Fitting a nanobody to a bacterial acylphosphatase

The nanobody covers a patch of bacterial acylphosphatase where a helix lies beside the strands of a sheet. The helix offers glutamates, arginines and a phenylalanine, while the strands offer leucines, a tryptophan and backbone available for hydrogen bonding. All structures and outcomes here are unverified predictions from a structural model, not measurements.

Target sequence: MKKELSAIVSGRVQGVGFRYFICRKARTLNVFGWVKNRPDGKVEALIAGEEVDLERMSFELRQGPSGSRVDECELVWKPYTQSFTSFKVMH

Starting nanobody: EVQLQASGGGLVQAGGSLRLSCAASRSIDNVFSDGWYRQAPGKQRELVASIGSFGATVYPDSVKGRFAISRDNAENTVYLQMNSLKPEDTAVYYCNTLLNGGRQFWGQGTQVTVSS

The two are predicted to dock like this:
């Protein structure tokens, strides 16, 4: 079943390659959406795909790349309402 | 409030197996995932197994194929089966429940010691 996963990730998560790490993992798992840096220092993502693949993405969001530190990860399930065709790093 | 109780640790020889249990004091609503973390002295806590509410299980490469997480909803208990244990698996193991929205519950640790 397809859903959307909204994520807000806190910690040392900007300037450490976090968005590109997530983009690479999303392409490997064939899920779509976007990831961006927030002005408050957090990383935000909206990811669409199959429920189990989004659960796999949640592991990656909580782990982060080498050099990061994830202190909190707010994860919220949302209904599938958008048809994304790619995964984008947003600026 | 919900309490998580981790148990099943101990001393085991390399190549051995242990099964950890994490019992919740009551059923928990709105679970995103359950997980097991470990922390060796002087190291950061690492996530070593995750099971999502839709059934996805995820492991880092260091334990993949050796560890298996499972959940028994009737018993409010999450298990970690650890096989082919190595000395580098020596750590305090903690269970964790992550709710939709980001709230977490943590169990107290259970020591796993793997001798050569």
């Amino acid at each position: 079943m397809k859903k959307e996963l909204s994520a807000i990730v806190s910690g040392r998560v900007q300037g450490v390659g976090f968005r590109y790490f997530i983009c690479r993992k999303a392409r490997t798992l064939n899920v779509f959406g976007w990831v961006k840096n927030r002005p408050d220092g957090k990383v935000e993502a909206l990811i669409a795909g199959e429920e189990v693949d989004l659960e796999r993405m949640s592991f990656e969001l909580r782990q982060g790349p080498s050099g990061s530190r994830v202190d909190e990860c707010e994860l919220v399930w949302k209904p599938y309402t958008q048809s994304f065709t790619s995964f984008k790093v947003m600026h | 409030e919900v309490q998580l109780q981790a148990s099943g640790g101990g001393l085991v020889q390399a190549g051995g197996s242990l099964r950890l249990s994490c019992a919740a004091s009551r059923s928990i609503d709105n679970v995103f995932s359950d997980g097991w973390y470990r922390q060796a002295p002087g190291k950061q806590r690492e996530l070593v197994a995750s099971i999502g509410s839709f059934g996805a299980t995820v492991y880092p490469d260091s334990v993949k194929g050796r560890f298996a997480i499972s959940r028994d909803n009737a018993e409010n208990t999450v298990y970690l089966q650890m096989n082919s244990l190595k000395p580098e698996d020596t750590a305090v193991y903690y269970c964790n429940t992550l709710l939709n929205g980001g709230r977490q519950f943590w169990g107290q640790g259970t020591q796993v010691t793997v001798s050569s």

Numbering runs sequentially along each chain, without an antibody scheme. Each variant is built on the best design so far, called the parent, and every change is in the binder.

Is this binder improved by S50E, G52K and G101M together? In CDR2, Ser50 rests on target Phe59 and hydrogen-bonds to Arg62, and Gly52 grazes target Glu55. In CDR3, Gly101 pairs backbones with target Leu75. It appears not: predicted binding is far worse, with no reliable placement of the binder. Three larger side chains may crowd the interface, but none can be blamed individually.

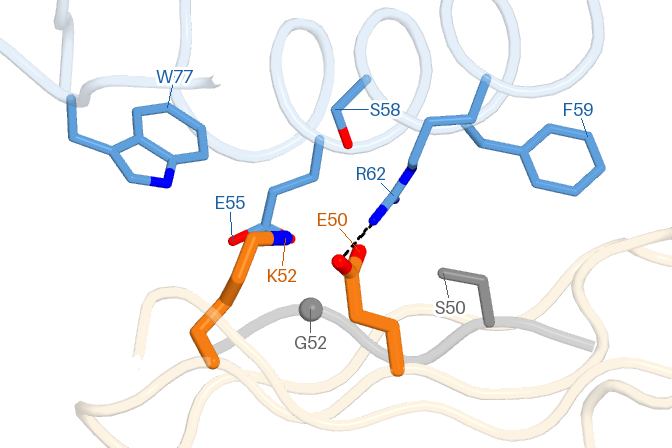
S50E and G52K near target Glu55, Ser58, Phe59, Arg62 and Trp77, with old side chains gray, new ones orange and target residues blue. Each close-up shows one of several predicted models, with close polar atoms joined by dashes; the discussion ignores those that don't recur across predictions.

Does G52D, alone at the glycine that grazes target Glu55, improve binding? No, it makes predicted binding much worse, and no convincing complex forms. There may be little room for a side chain here, and an acidic one would probably also repel the glutamate.

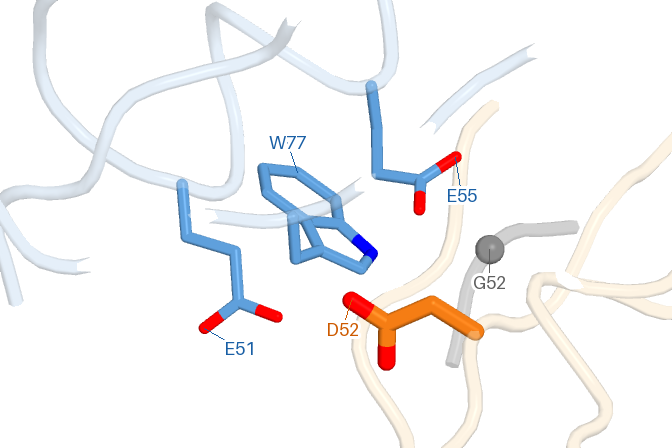
G52D with target Glu51, Glu55 and Trp77.

If we introduce L98F in CDR3, where the leucine lies against target Arg62, should we expect the binder to improve? Yes, an improvement is expected, and this variant becomes the parent. Phe98 keeps that contact and also reaches target Cys73 and Leu75. The broader ring seems to bridge helix and strand well enough to outweigh a lost hydrogen bond between binder Ser50 and target Arg62.

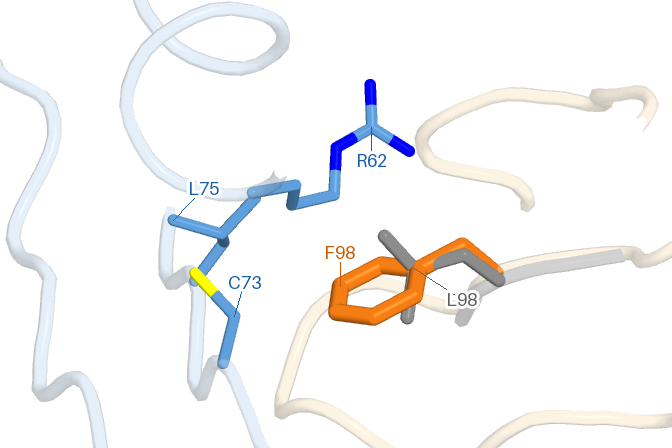
L98F with target Arg62, Cys73 and Leu75.

Would Y59M, at a CDR2 tyrosine that only brushes target Phe59, be worth keeping? No, predicted binding declines. The methionine makes no lasting contact with the target, though losing so faint a touch hardly explains the result.

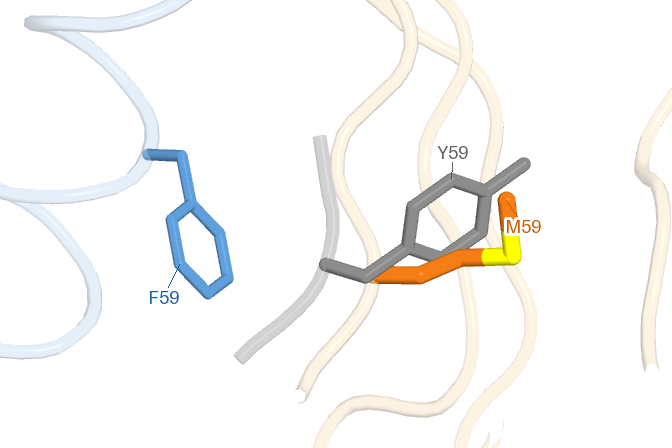
Y59M with target Phe59.

How would binding shift if the binder took on G52R at the glycine beside target Glu55? It would likely weaken. Arg52 forms salt bridges with target Glu51 and Glu55 and leans on Trp77, but the binder sits differently. Complementary charge apparently does not repay the cost of accommodating a long side chain.

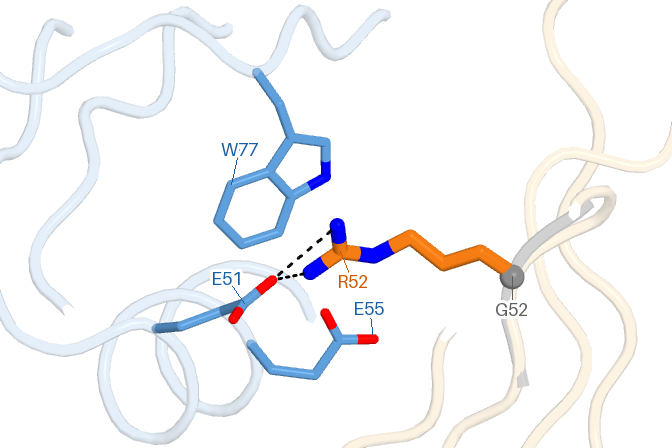
G52R with target Glu51, Glu55 and Trp77, the parent overlaid on the variant's pose.

Is the binder improved by F54N? Its Phe54, in CDR2, lies against target Glu51, Glu55 and Trp77, with a backbone hydrogen bond to Glu55. It appears not, as predicted binding worsens sharply. Asn54 hydrogen-bonds to target Glu51, but the ring's packing is gone, and binder positions 53 to 55 lose their backbone bonds to target Glu55. New contacts elsewhere seem a poor substitute.

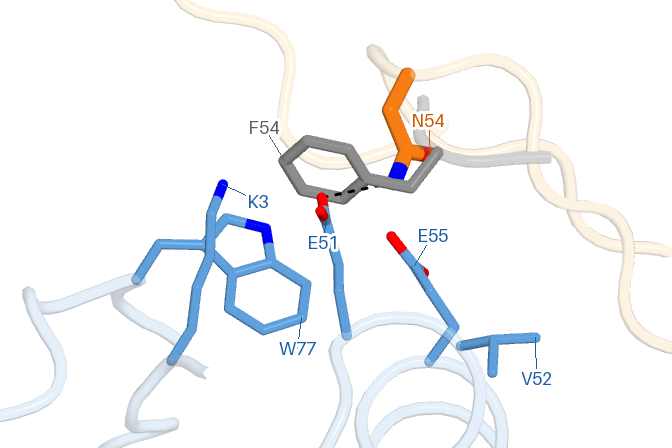
F54N with target Lys3, Glu51, Val52, Glu55 and Trp77.

Does F54P, replacing the same ring on target Glu51, Glu55 and Trp77, improve binding? No, it makes modelled binding worse. Pro54 still touches target Glu51 and Trp77, but the binder shifts and several CDR2 backbone bonds to Glu55 disappear. Proline has no backbone hydrogen to donate, although its nonpolar ring may explain why it costs less than asparagine.

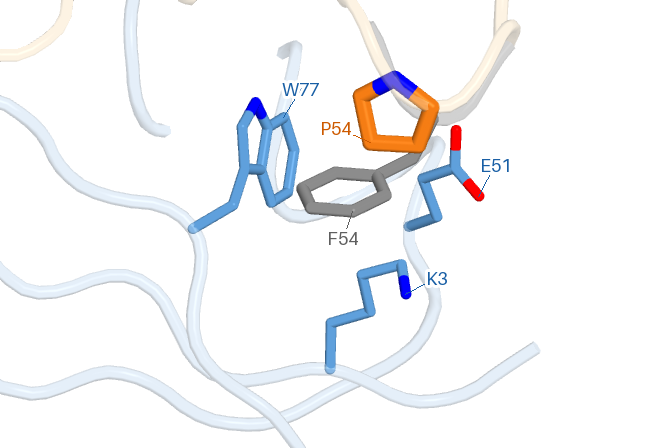
F54P with target Lys3, Glu51 and Trp77, the parent overlaid on the variant's pose.

Should we expect improvement from S53P, V58I and G101S together? The backbone of Ser53 bonds to target Glu55, Val58 rests on target Arg56 and Phe59, and Gly101 pairs backbones with target Leu75. Yes, a large improvement is expected, and all three changes pass into the parent. The binder shifts, bringing Pro53 against target Trp77 and Ile58 against target Glu55 and Arg56, while Ser101 only skims target Cys73 and Glu74. Binder Phe32 gains a backbone hydrogen bond to target Trp77 and binder Ser50 bonds to target Glu55, though binder Ser33 releases target Arg62. Better nonpolar fit in CDR2 is a plausible cause, but no single change can take the credit.

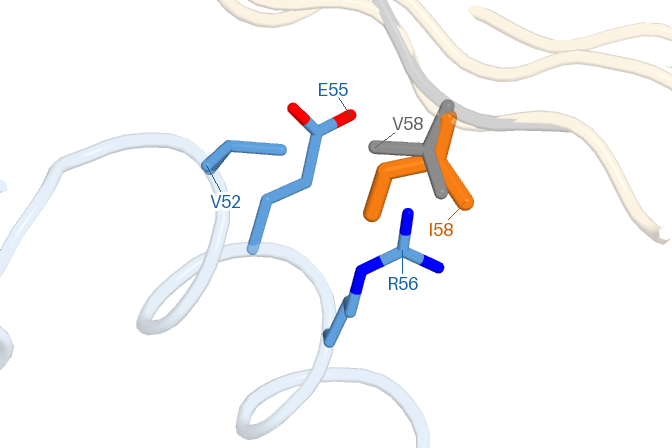
V58I with target Val52, Glu55 and Arg56, the parent overlaid on the variant's pose.

If N96R were adopted, at a CDR3 asparagine that just reaches target Arg62, would it be worth keeping? No, predicted binding declines steeply. The binder finds no dependable position, perhaps because a bulky positive side chain crowds and repels the target's arginine.

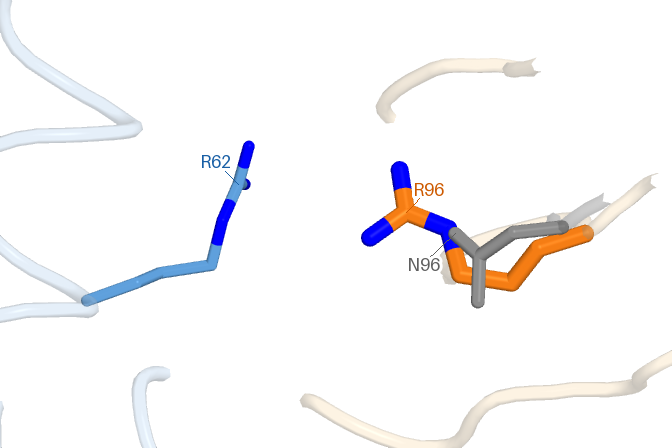
N96R with target Arg62.

How would binding shift with N100I, given that binder Asn100 now pairs backbones with target Leu75? It would likely weaken greatly, and no trustworthy complex emerges. Isoleucine branches close to the backbone and may disfavor the CDR3 shape that this pairing needs.

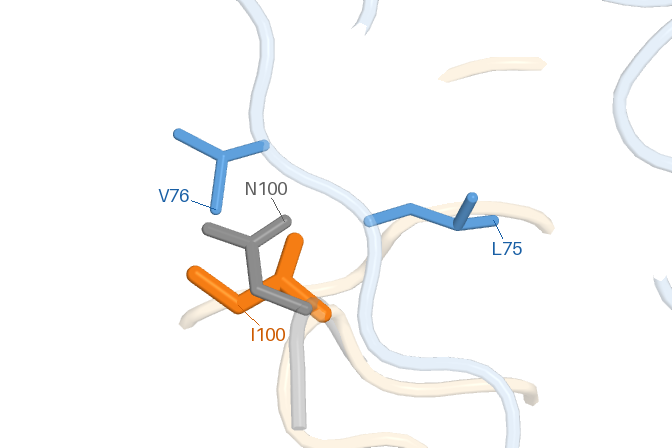
N100I with target Leu75 and Val76.

Is the binder improved by combining G52R, F54Y and Y59W? Gly52 grazes target Glu55, Phe54 covers target Lys3, Glu51 and Trp77, and Tyr59 brushes target Arg56. It appears not: predicted binding is far worse and the binder's placement is uncertain. G52R is unfavorable alone in an earlier parent, which makes it a suspect, but either larger ring could contribute.

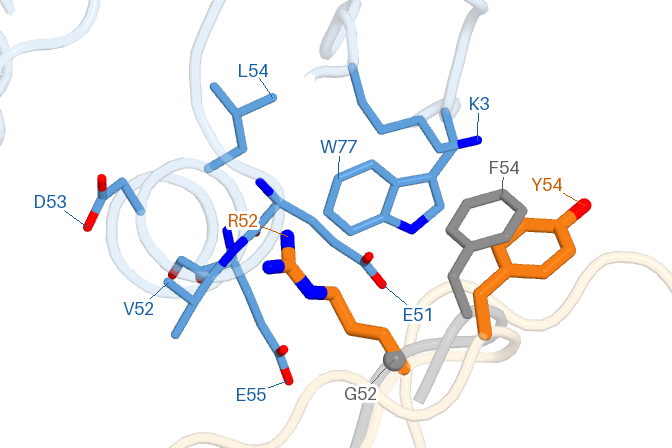
F54Y and G52R with target Lys3, Glu51, Glu55 and Trp77, the variant overlaid on the parent's pose.

Does T57A, at a CDR2 threonine in faint contact with target Val52 and Glu55, improve binding? Yes, predicted binding improves, and the change joins the parent. Ala57 touches the same residues just as lightly. Target Val52 now meets binder Ile58 instead of binder Ala56, which also loses a backbone bond to target Glu51. The smaller residue may let the loop settle, but the contacts give no clear explanation.

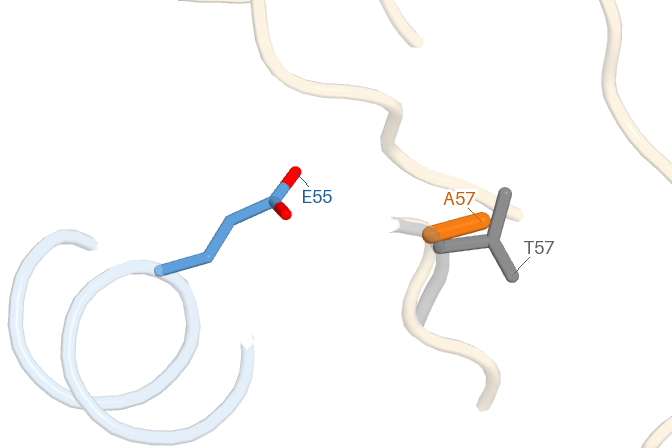
T57A with target Glu55.

If we introduce F32R, Y59F and N96Y, should the binder improve? Phe32, in CDR1, nestles among target Leu5, Ser58, Leu75, Val76 and Trp77, while binder Tyr59 and Asn96 brush target Arg56 and Arg62 respectively. No, expect a large decline. Arg32 holds no steady contact, although binder Phe59 makes a backbone hydrogen bond to target Arg56 and Tyr96 bonds to target Arg62. Putting a charge at a largely nonpolar site is a likely cause, though this variant does not isolate it.

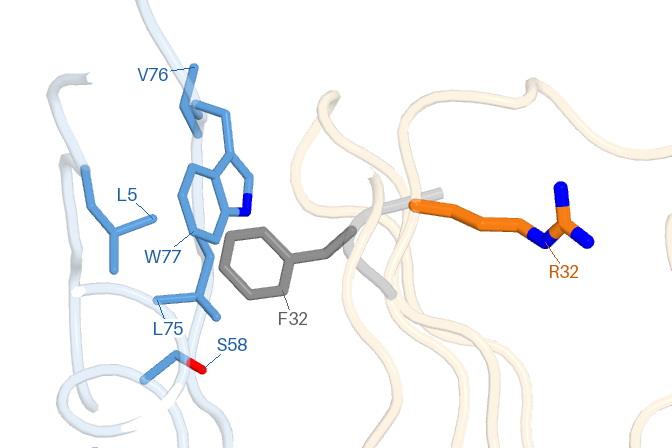
F32R with target Leu5, Ser58, Leu75, Val76 and Trp77.

Would F32V alone, replacing the ring that spans target Leu5, Ser58 and Leu75 through Trp77, be worth keeping? No, computed binding falls sharply. Val32 reaches only target Leu75, and binder Ile51 and Gly52 lose backbone bonds to target Glu55. Being nonpolar is apparently not enough without the size to fill the site.

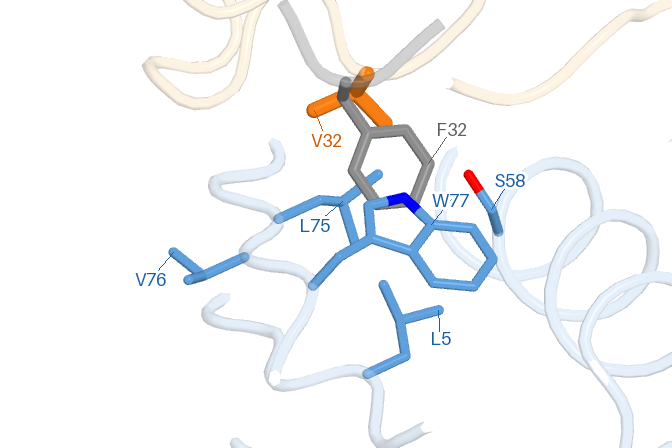
F32V with target Leu5, Ser58, Leu75, Val76 and Trp77.

How would binding shift with G52K, Y59L and N100H? In this parent, the backbone of Gly52 bonds to target Glu55, Tyr59 brushes target Arg56, and Asn100 pairs with target Leu75 while touching Val76. It would likely weaken a great deal. Lys52 forms a salt bridge with target Glu51 and leans on Trp77, while Leu59 and His100 only skim target Val52 and Glu74 respectively. The binder shifts, and its Phe32 loses several contacts. As with G52R, a new salt bridge may not offset the displacement, though the three effects cannot be separated.

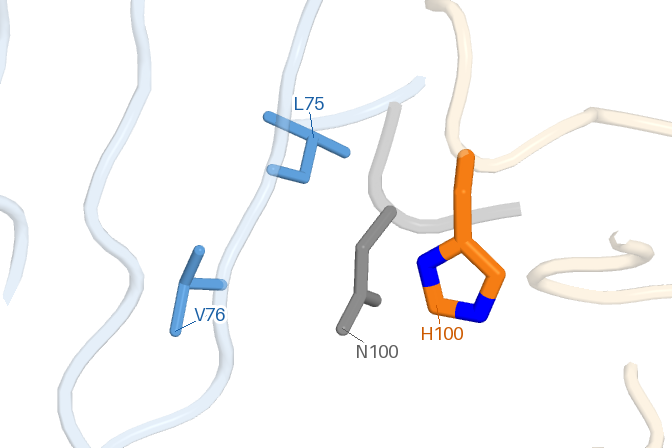
N100H with target Leu75 and Val76.

Is the binder improved by F32S, at the ring seated among target Leu5, Leu75 and Trp77? It appears not: predicted binding worsens severely, with no reliable bound arrangement. A small polar serine presumably leaves that nonpolar surface uncovered.

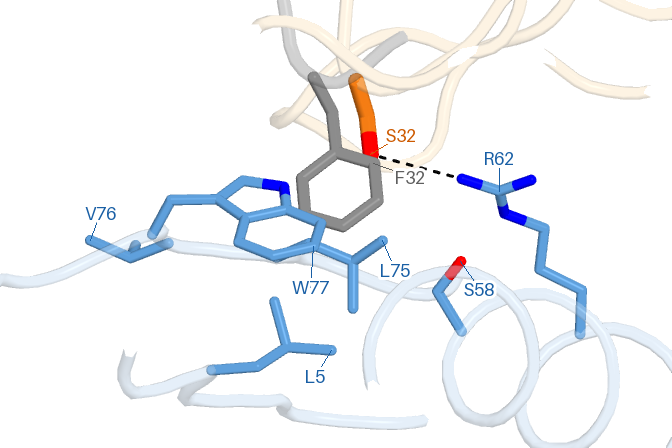
F32S with target Leu5, Ser58, Arg62, Leu75, Val76 and Trp77.

Does F98V, at the ring lying on target Arg62, Cys73 and Leu75, improve binding? No, it makes predicted binding much worse. Val98 scarcely reaches target Arg62, and binder Phe32 loses contact with target Val76. Since phenylalanine outperforms both leucine and valine here, reach and a broad face seem to matter.

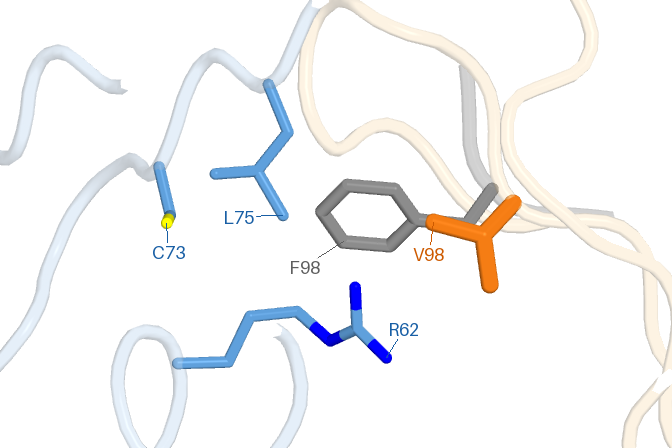
F98V with target Arg62, Cys73 and Leu75.

The best design carries S53P, T57A, V58I, L98F and G101S. It is predicted to bind far better than the starting nanobody, with a confidently modelled interface.

Final sequence: EVQLQASGGGLVQAGGSLRLSCAASRSIDNVFSDGWYRQAPGKQRELVASIGPFGAAIYPDSVKGRFAISRDNAENTVYLQMNSLKPEDTAVYYCNTFLNSGRQFWGQGTQVTVSS

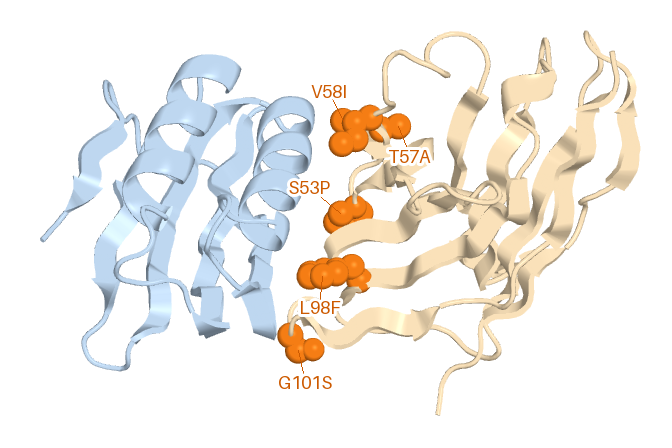
The whole final complex, with the target pale blue, the binder pale orange and side chains that differ from the start as orange spheres.

Against this target, the predictions favor three aromatic anchors on the binder: Phe32 among target Leu5, Leu75 and Trp77, Phe54 over target Lys3, Glu51 and Trp77, and Phe98 across target Arg62, Cys73 and Leu75. They favor meeting target Glu55 with hydrogen bonds from binder Ser50 and the backbone of Ile51 and Gly52, and keeping binder Asn100 paired with the backbone of target Leu75. In CDR2, a small alanine suits position 57, and Pro53 and Ile58 supply nonpolar packing, though their benefit is seen only together and alongside Ser101.

The predictions discourage trading any of the three rings for a smaller or polar side chain, putting arginine at binder position 96, or replacing Gly52 with a charged residue, even one that offers a salt bridge. They also favor leaving binder Tyr59 in place, despite its faint contact with the target.